# Side-chain changes in a nanobody directed at acetyltransferase YpeA

A glutamate projects from a helix near the N-terminus of the target, acetyltransferase YpeA. Beside it lie an aspartate, a strand bearing two arginines and a loop containing a proline, so the site mixes both charges with nonpolar surface.

Target sequence: MNDSRIRAAGPEDLDAVLAFWKTAAEGTSISDDRPGVERLVTRDPGALILAEDGDELVGTVIAGFDGWRCHLYRLAVHPYHRRQGVGRALLAAAENRFVALGGRRADAMVLVRNETAQHAWRAAGYAAEEQWRRWVKPLA

Starting nanobody sequence: EVQLVESGGGLVQAGGSLRLSCVASGIISNFIREAWYRQPPGNERDWVATIKKTKKYYADSVKGRFTVSRDNAKNTLYLQMNSLEPEDTATYYCWDSDLMIWGQGTLVTVSS

Folding the sequences together gives this model.
């Protein structure tokens, strides 16, 4: 119960985080390189939230606040720690952060084929919005 | 409610030294990771140094010149800055990663 700790990440954590995502993250391949994530945590030191069991990284979430909207990315939990409240603790920390920053609604992108993730997000109080589609354009 | 208050900033000539302090007030929980950041005038905030438990990490630009340390009995985080250069001019902020709060900042000006 007391073994997992929640804290914000810094630049010195990023090698471990990037390695963790290769093991624990699913779905769309991330294109973030280390400089990109480093800019995130440097500009917004509260954005990347970690769960640790002792010295072991066991979960992450990005609680992105752009000054207007609240976006969740990279919610990931180590397979051996799933179903043990780590994901709930990470979401609680992210949501508390959003509320403190004046956020009123948080969103996440969840793969249509990932039914397990959809059940977990619904259990956390999120609901899919079927009337929207995301439109994308590469800028570089 | 915990507050972080920085002090020790000021005007110093290049080559000089300063020691910044960040004092935490209120009920103190676990201090796993604390850090110093700085924001040069007109620029984005940069990471400077981290203390995580007993391990210390530094940005390349300050390595060998700055030392971060913590006195747990005084709930105080320190940044010893030696061999200061004009590019070290910035407002310095402490950040507690466990509580996810900032200090108010202390201005350091390094003149030529």
């Amino acid at each position: 119960m007391n073994d997992s700790r929640i804290r914000a990440a810094g630049p010195e954590d990023l090698d471990a985080v990037l390695a963790f995502w290769k093991t624990a993250a699913e779905g769309t391949s991330i294109s973030d390189d280390r400089p990109g994530v480093e800019r995130l945590v440097t500009r917004d030191p509260g954005a990347l939230i970690l769960a640790e069991d002792g010295d072991e990284l066991v979960g992450t979430v990005i609680a992105g606040f752009d000054g207007w909207r609240c976006h969740l990315y990279r919610l990931a939990v180590h397979p051996y720690h799933r179903r043990q409240g780590v994901g709930r603790a990470l979401l609680a920390a992210a949501e508390n952060r959003f509320v403190a920053l004046g956020g009123r609604r948080a969103d996440a992108m969840v793969l249509v084929r990932n039914e397990t993730a959809q059940h977990a997000w619904r259990a956390a109080g999120y609901a899919a919005e079927e009337q929207w589609r995301r439109w994308v354009k590469p800028l570089a | 409610e915990v507050q972080l208050v920085e002090s020790g900033g000021g005007l110093v000539q290049a080559g000089g030294s300063l020691r910044l302090s960040c004092v935490a007030s209120g009920i103190i929980s676990n201090f796993i990771r604390e850090a110093w950041y700085r924001q040069p005038p007109g620029n984005e905030r940069d990471w400077v140094a981290t203390i995580k438990k007993t391990k210390k990490y530094y940005a390349d630009s300050v390595k060998g010149r700055f030392t971060v340390s913590r006195d747990n009995a005084k709930n105080t985080l320190y940044l010893q800055m030696n061999s200061l250069e004009p590019e070290d001019t910035a407002t310095y902020y402490c950040w507690d990663s466990d509580l996810m709060i900032w200090g108010q900042g202390t201005l350091v000006t390094v003149s030529s």

All structures and binding outcomes described here are computed predictions, not measurements. Numbering is sequential along each chain and follows no antibody scheme. Residues belong to the binder unless labelled as the target's.

In the starting design, the glutamate, target E12, forms a salt bridge with R33 of CDR1, accepts a hydrogen bond from T50 of CDR2 and lies against Y57. In CDR3, the backbone of S97 pairs with that of target A8, and M100 rests on target R7, A8 and I49. W95 joins framework residues Y37 and W102 around target P45, while W47 covers target P11.

## Trial 1: I32V+T50L+Y57G+S97K

I32V+T50L+Y57G+S97K is predicted to weaken binding greatly, and the starting design is retained. Beforehand, I32 touches target R5, T50 and Y57 hold target E12, and S97 meets target A8. The variant cannot be placed reliably, so its contacts are unknown. Removing a hydroxyl and an aromatic ring from around the glutamate may contribute, but no change is isolated.

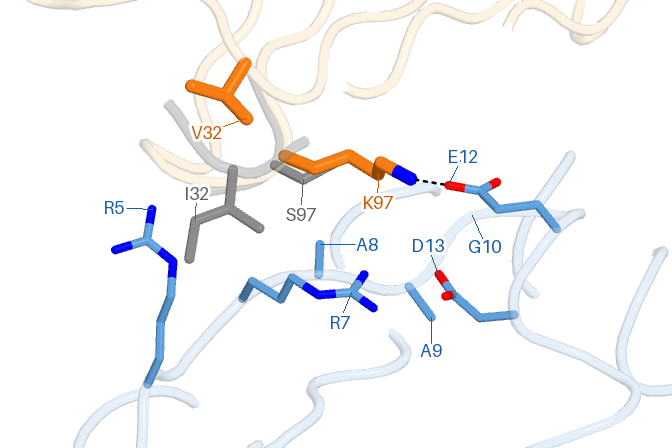
S97K and I32V near target R5, R7, A8 and E12, with old side chains in gray, new ones in orange and target residues in blue. Throughout, dashed lines are the polar contacts of just the one model drawn; the text counts only contacts that most of the models share.

## Trial 2: D98Y

With D98Y, predicted affinity rises, and the change is carried forward. The CDR3 aspartate only grazes target I6 and R7, whereas tyrosine lies against target R5 and R7. An aromatic ring offers a broad face to the long side chain of arginine, which probably serves better here than a negative charge that forms no salt bridge.

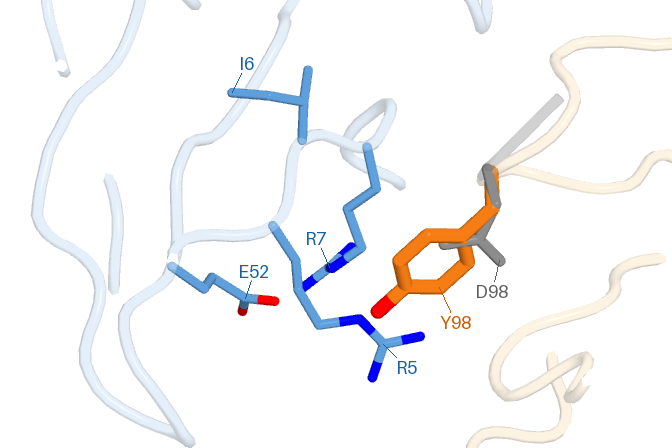
D98Y beside target R5, I6, R7 and E52.

## Trial 3: I32L+T50S+W95T+S97N

The modelled interaction gets much weaker with I32L+T50S+W95T+S97N, and the set is dropped. No dependable bound arrangement emerges. W95 previously spans target A8, P45 and G46, a surface that threonine is probably too small to cover. The other changes, next to target R5, E12 and A8, could also be responsible.

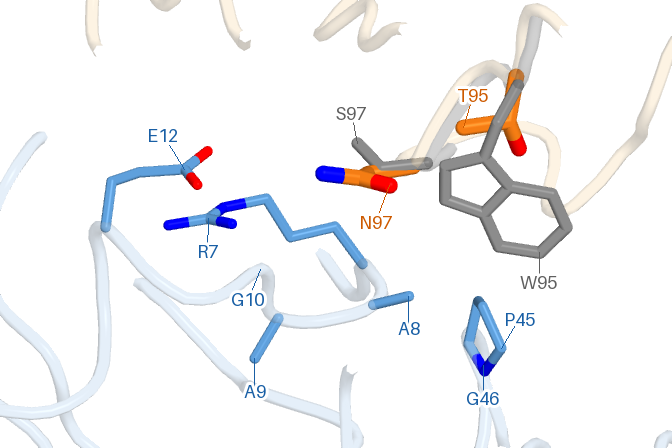
S97N and W95T with target A8, P45 and G46.

## Trial 4: I32V+K52V+Y57E+Y98L

After I32V+K52V+Y57E+Y98L, predicted binding is far weaker than in the best design so far. L98 still meets target R5 and R7, but V32 loses a faint contact with target R5. V52 touches target E12 in place of the lysine's salt bridge to target D13. E57 hardly reaches target E12, and T50 no longer fits closely against it. Repulsion between the glutamates is one plausible cause among several.

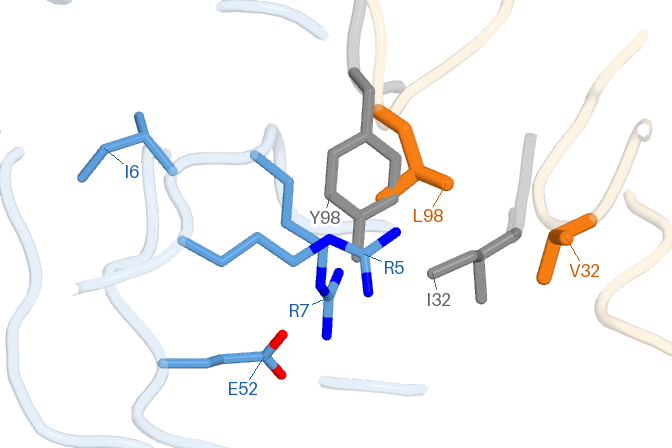
Y98L and I32V alongside target R5, I6 and R7.

## Trial 5: I28G+F31L+E34I+K53S

I28G+F31L+E34I+K53S is predicted to strengthen binding, and all four changes join D98Y. The three CDR1 positions have no stable target contact before or after, and S53 in CDR2 gives up a salt bridge to target D55. K52 now pairs with that aspartate and is no longer close to target R7, while R33 gains contact with target R7 and a salt bridge to target D13. The benefit may therefore be indirect, and it cannot be assigned to one change.

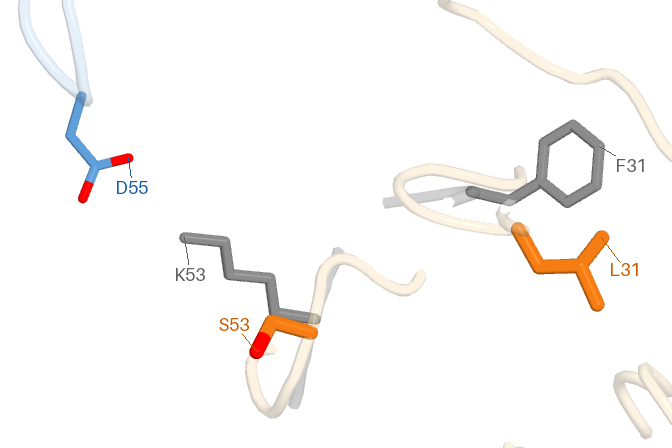
K53S and F31L, shown with target D55.

## Trial 6: S97D

Predicted affinity falls with S97D, so serine stays. The aspartate preserves the backbone hydrogen bond to target A8 and adds a salt bridge to target R7, but it also sits near the negative charge of target E12. Meanwhile, K52 leaves target D55 and approaches target R7. These like-charge encounters may outweigh the new ion pair.

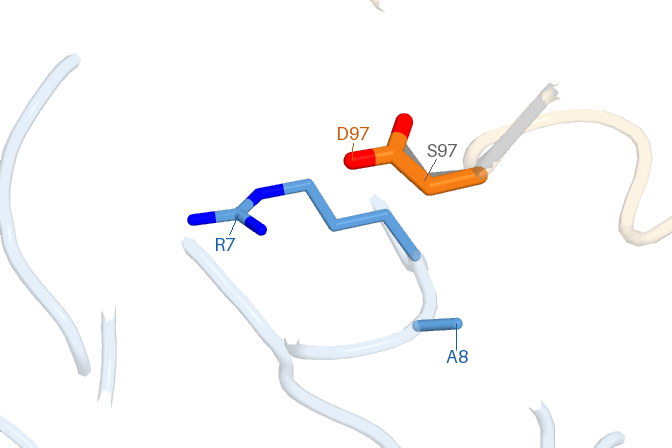
S97D next to target R7 and A8.

## Trial 7: T50H

T50H makes the modelled interaction much weaker and is discarded. Like threonine, histidine touches target E12 and hydrogen-bonds to it, and the only loss is the salt bridge from K52 to target D55. The contacts do not explain so large an effect, although the bulkier ring may fit poorly.

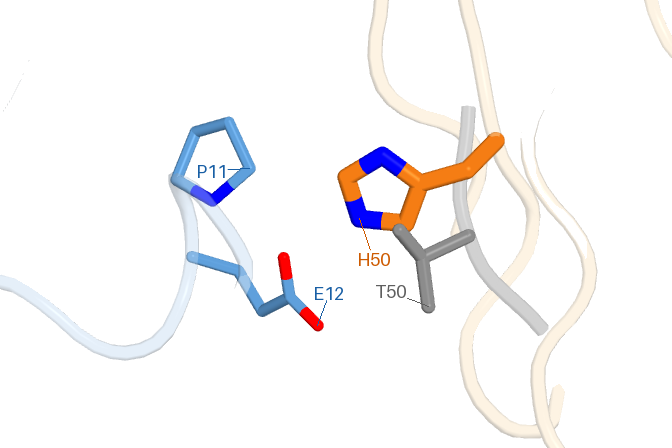
T50H beside target P11 and E12.

## Trial 8: T50S

With T50S, predicted binding is weaker, and threonine is retained. Serine keeps the hydrogen bond to target E12 but loses the close fit against it, and K52 again parts from target D55. Together with the histidine result, this suggests that the position suits a compact hydrogen-bond donor, with threonine's methyl group supplying useful contact.

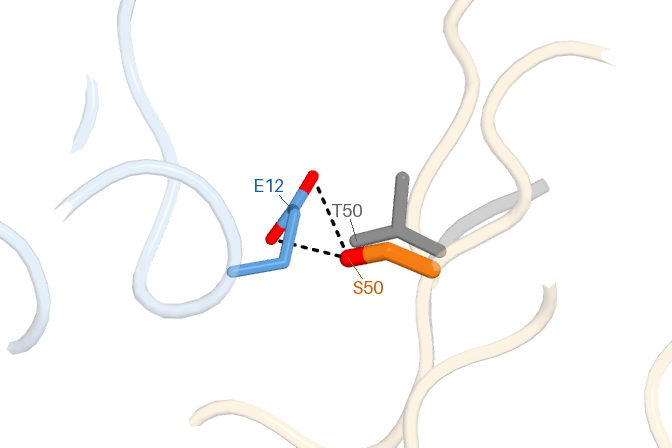
T50S with target E12.

## Trial 9: I32S

I32S is predicted to weaken binding and is not kept. The CDR1 isoleucine only brushes target R5, and serine makes no lasting contact. K52 also switches from target D55 to target D13, near target R7. So little direct contact is lost that isoleucine may act mainly by supporting the loop that carries R33.

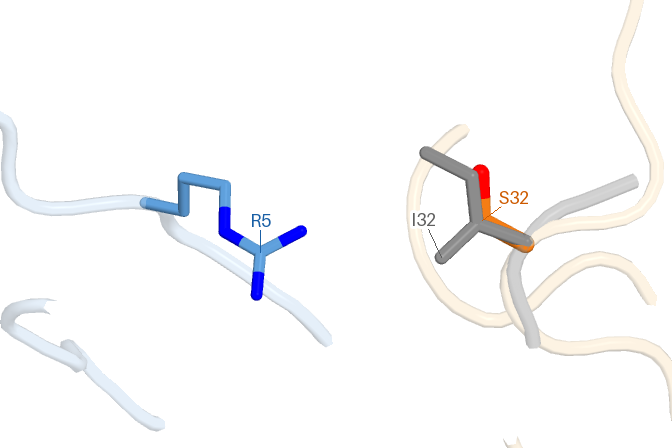
I32S near target R5.

## Trial 10: R33P+K52G+S97N+Y98D

Predicted affinity falls sharply with R33P+K52G+S97N+Y98D, leaving the best design so far unchanged. Proline removes the salt bridges from R33 to target E12 and D13, the binder shifts on the target, and T50 loses hold of target E12. G52 cannot pair with target D55. New polar contacts, from D98 to target R5 and from N97 to the backbone of target A8, do not compensate. Disruption around the acidic helix is a likely, though unisolated, cause.

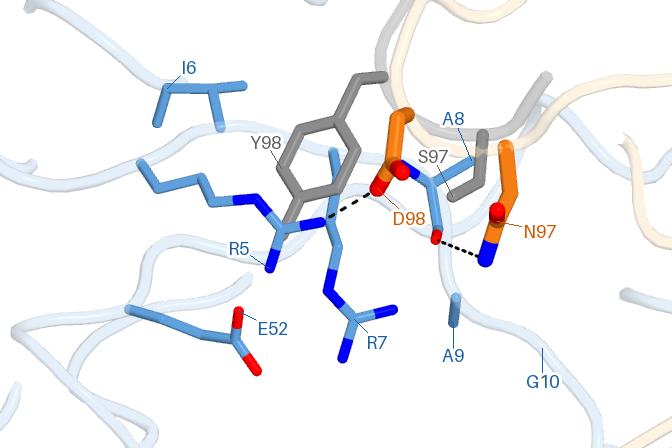
Y98D and S97N along target R5, I6, R7 and A8.

## Trial 11: Y98L

The modelled interaction gets weaker with Y98L, so tyrosine remains. The ring extends across target R5, I6 and R7, whereas leucine touches target S4 instead. W95 also loses contact with target A8. Hydrophobic character alone appears insufficient at this position.

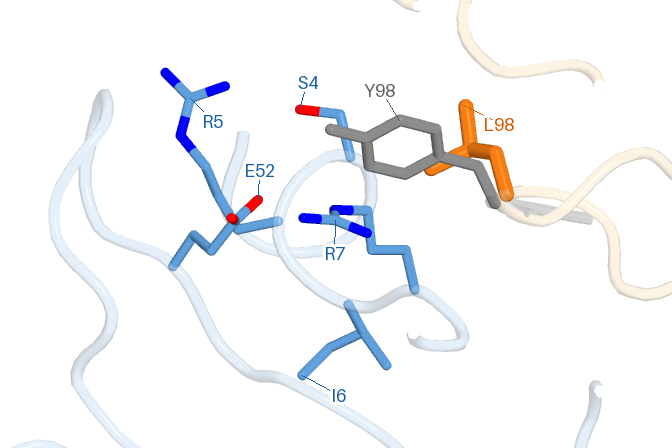
Y98L with target S4, R5, I6 and R7.

## Trial 12: Y98N

Y98N is predicted to weaken binding and is set aside. Asparagine only skims the stretch from target R5 to R7 that tyrosine covers. R33 also exchanges its salt bridges to target E12 and D13 for a pairing with target E52. The larger ring may both cover the strand and help keep neighbouring charges in place.

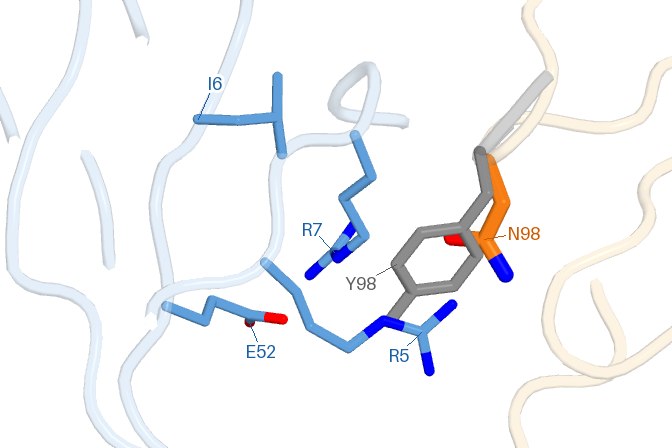
Y98N beside target R5, I6, R7 and E52.

## Trial 13: K52T+Y57D+S97G+Y98N

Predicted binding is much weaker with K52T+Y57D+S97G+Y98N, and none of the changes is kept. T52 lacks the salt bridge to target D55, and D57 sets a negative charge against target E12. G97 retains only the backbone hydrogen bond to target A8, while N98 scarcely reaches the strand. Y98N is unfavorable alone, and charge repulsion may add to its cost.

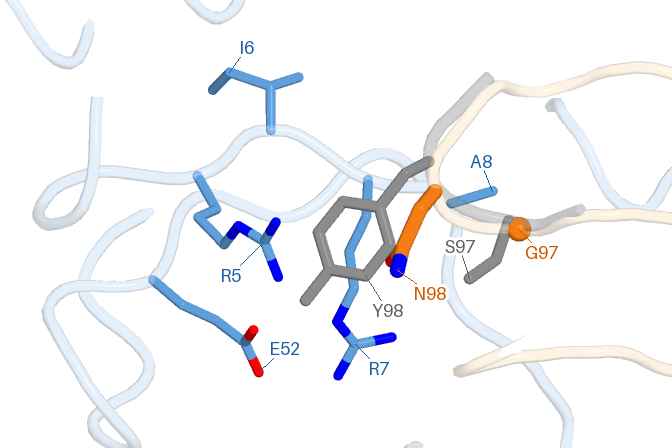
Y98N and S97G near target R5, R7 and A8.

## Trial 14: I32L+Y57I+S97N+Y98F

With I32L+Y57I+S97N+Y98F, predicted affinity falls far below that of the best design so far. I57 still touches target E12 and N97 keeps the backbone pairing with target A8, but L32 has no stable contact and F98 reaches only target R5. R33 loses its salt bridges to target E12 and D13, which may account for part of the decline. The role of the tyrosine hydroxyl at position 98 cannot be separated from the other changes.

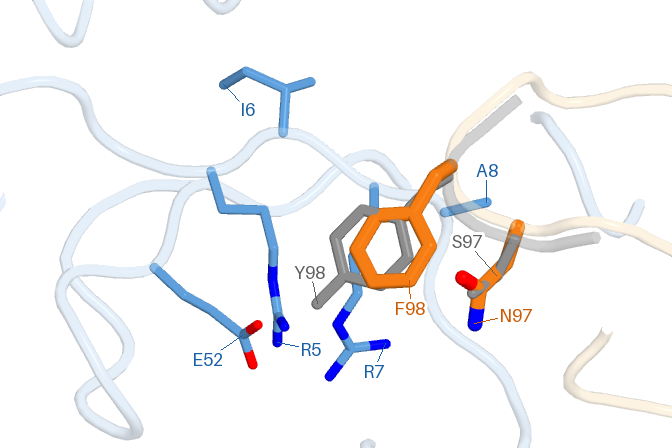
Y98F and S97N with target R5, I6, R7 and A8.

## Trial 15: K52G

K52G makes the modelled interaction stronger and is carried forward. Glycine gives up the salt bridge to target D55 without making a new contact, and S97 loosens against target A8 while keeping its backbone hydrogen bond. These contacts do not explain the gain. Glycine may relax CDR2, or it may help by removing a positive charge that lies near target R7 in several variants. Loss of this same salt bridge is thus unlikely to explain the earlier declines.

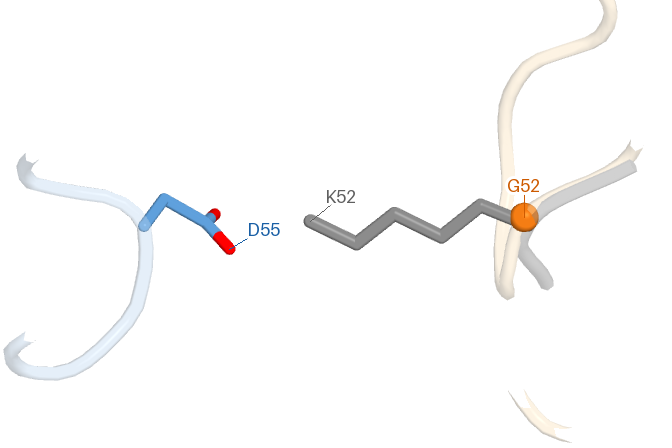
K52G, shown with target D55.

## Trial 16: N30K

N30K leaves predicted binding essentially unchanged and is not adopted. Neither asparagine nor lysine engages the target from this CDR1 position, so the added charge is probably too distant to matter.

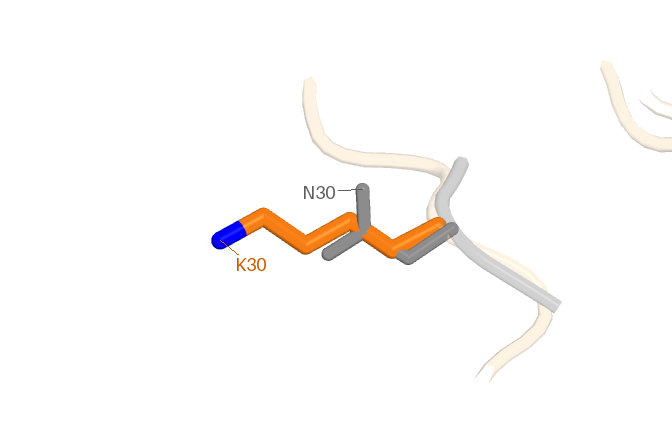
N30K, with no target residue close enough to be drawn.

## Trial 17: I34M

Predicted affinity holds about level with I34M, and isoleucine stays. Neither side chain makes a persistent target contact. Framework residue R45 gains contact with target P45, without evident benefit.

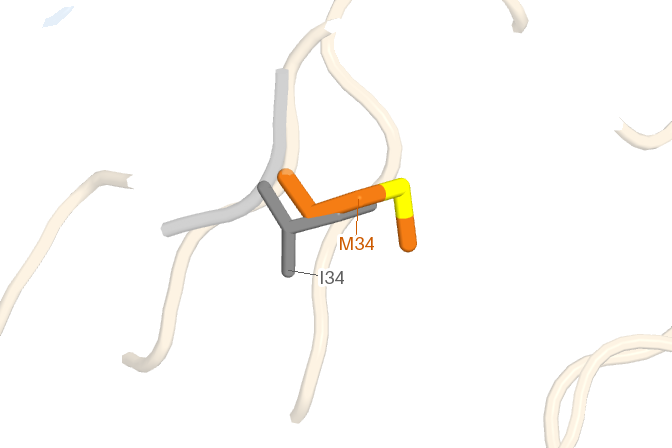
I34M, with no target residue within drawing range.

## Trial 18: L31I+S53K+S97Y+L99A

The modelled interaction is about as strong with L31I+S53K+S97Y+L99A as without, and the set is not adopted. Positions 31, 53 and 99 stay clear of the target. Y97 keeps the backbone bond to target A8, spreads over target R7, A9, G10 and E12, and hydrogen-bonds to the glutamate. However, T50 loses its hydrogen bond to target E12, as does R45 to the backbone of target R43. Gains and losses may cancel, but position 97 can evidently accommodate a large ring.

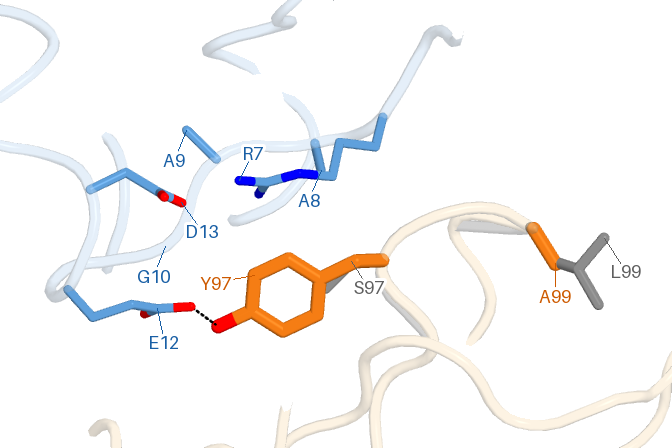
S97Y and L99A near target R7, A8, A9, G10 and E12.

## The final design: I28G+F31L+E34I+K52G+K53S+D98Y

The best design overall combines the changes from trials 2, 5 and 15. Its predicted binding is far stronger than that of the starting nanobody, and its interface is modelled with confidence.

Final sequence: EVQLVESGGGLVQAGGSLRLSCVASGIGSNLIRIAWYRQPPGNERDWVATIGSTKKYYADSVKGRFTVSRDNAKNTLYLQMNSLEPEDTATYYCWDSYLMIWGQGTLVTVSS

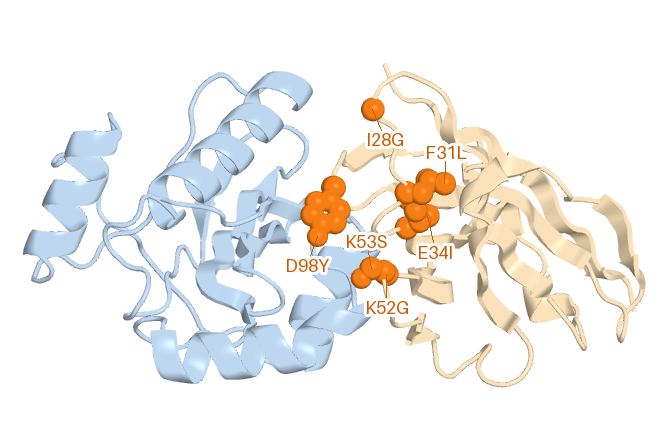
The final complex, with the target in pale blue, the binder in pale orange and side chains that differ from the start as orange spheres.

## What the predictions favor

At the acidic helix, the predictions favor a positive charge and a compact hydrogen-bond donor. R33 pairs with target E12 and D13, while T50 and Y57 flank the glutamate. Threonine at position 50 outperforms both serine and histidine; R33 and Y57 are altered only in combinations, so their importance is less certain.

Along the basic strand, the predictions favor tyrosine at position 98 over aspartate, leucine or asparagine. It works alongside M100 and the backbone bond from position 97 to target A8. Nearby, isoleucine is preferred to serine at position 32. Aromatic side chains cover the prolines, with W47 on target P11 and Y37, W95 and W102 on target P45, although none is tested alone.

The features to avoid are acidic side chains near target E12, at position 97 and possibly 57, and loss of the ring at position 98. A salt bridge does not by itself ensure stronger predicted binding: position 52 does better as glycine than as an ion-paired lysine. On this surface of mixed charge, the predictions suggest judging each charged side chain by all of its neighbours.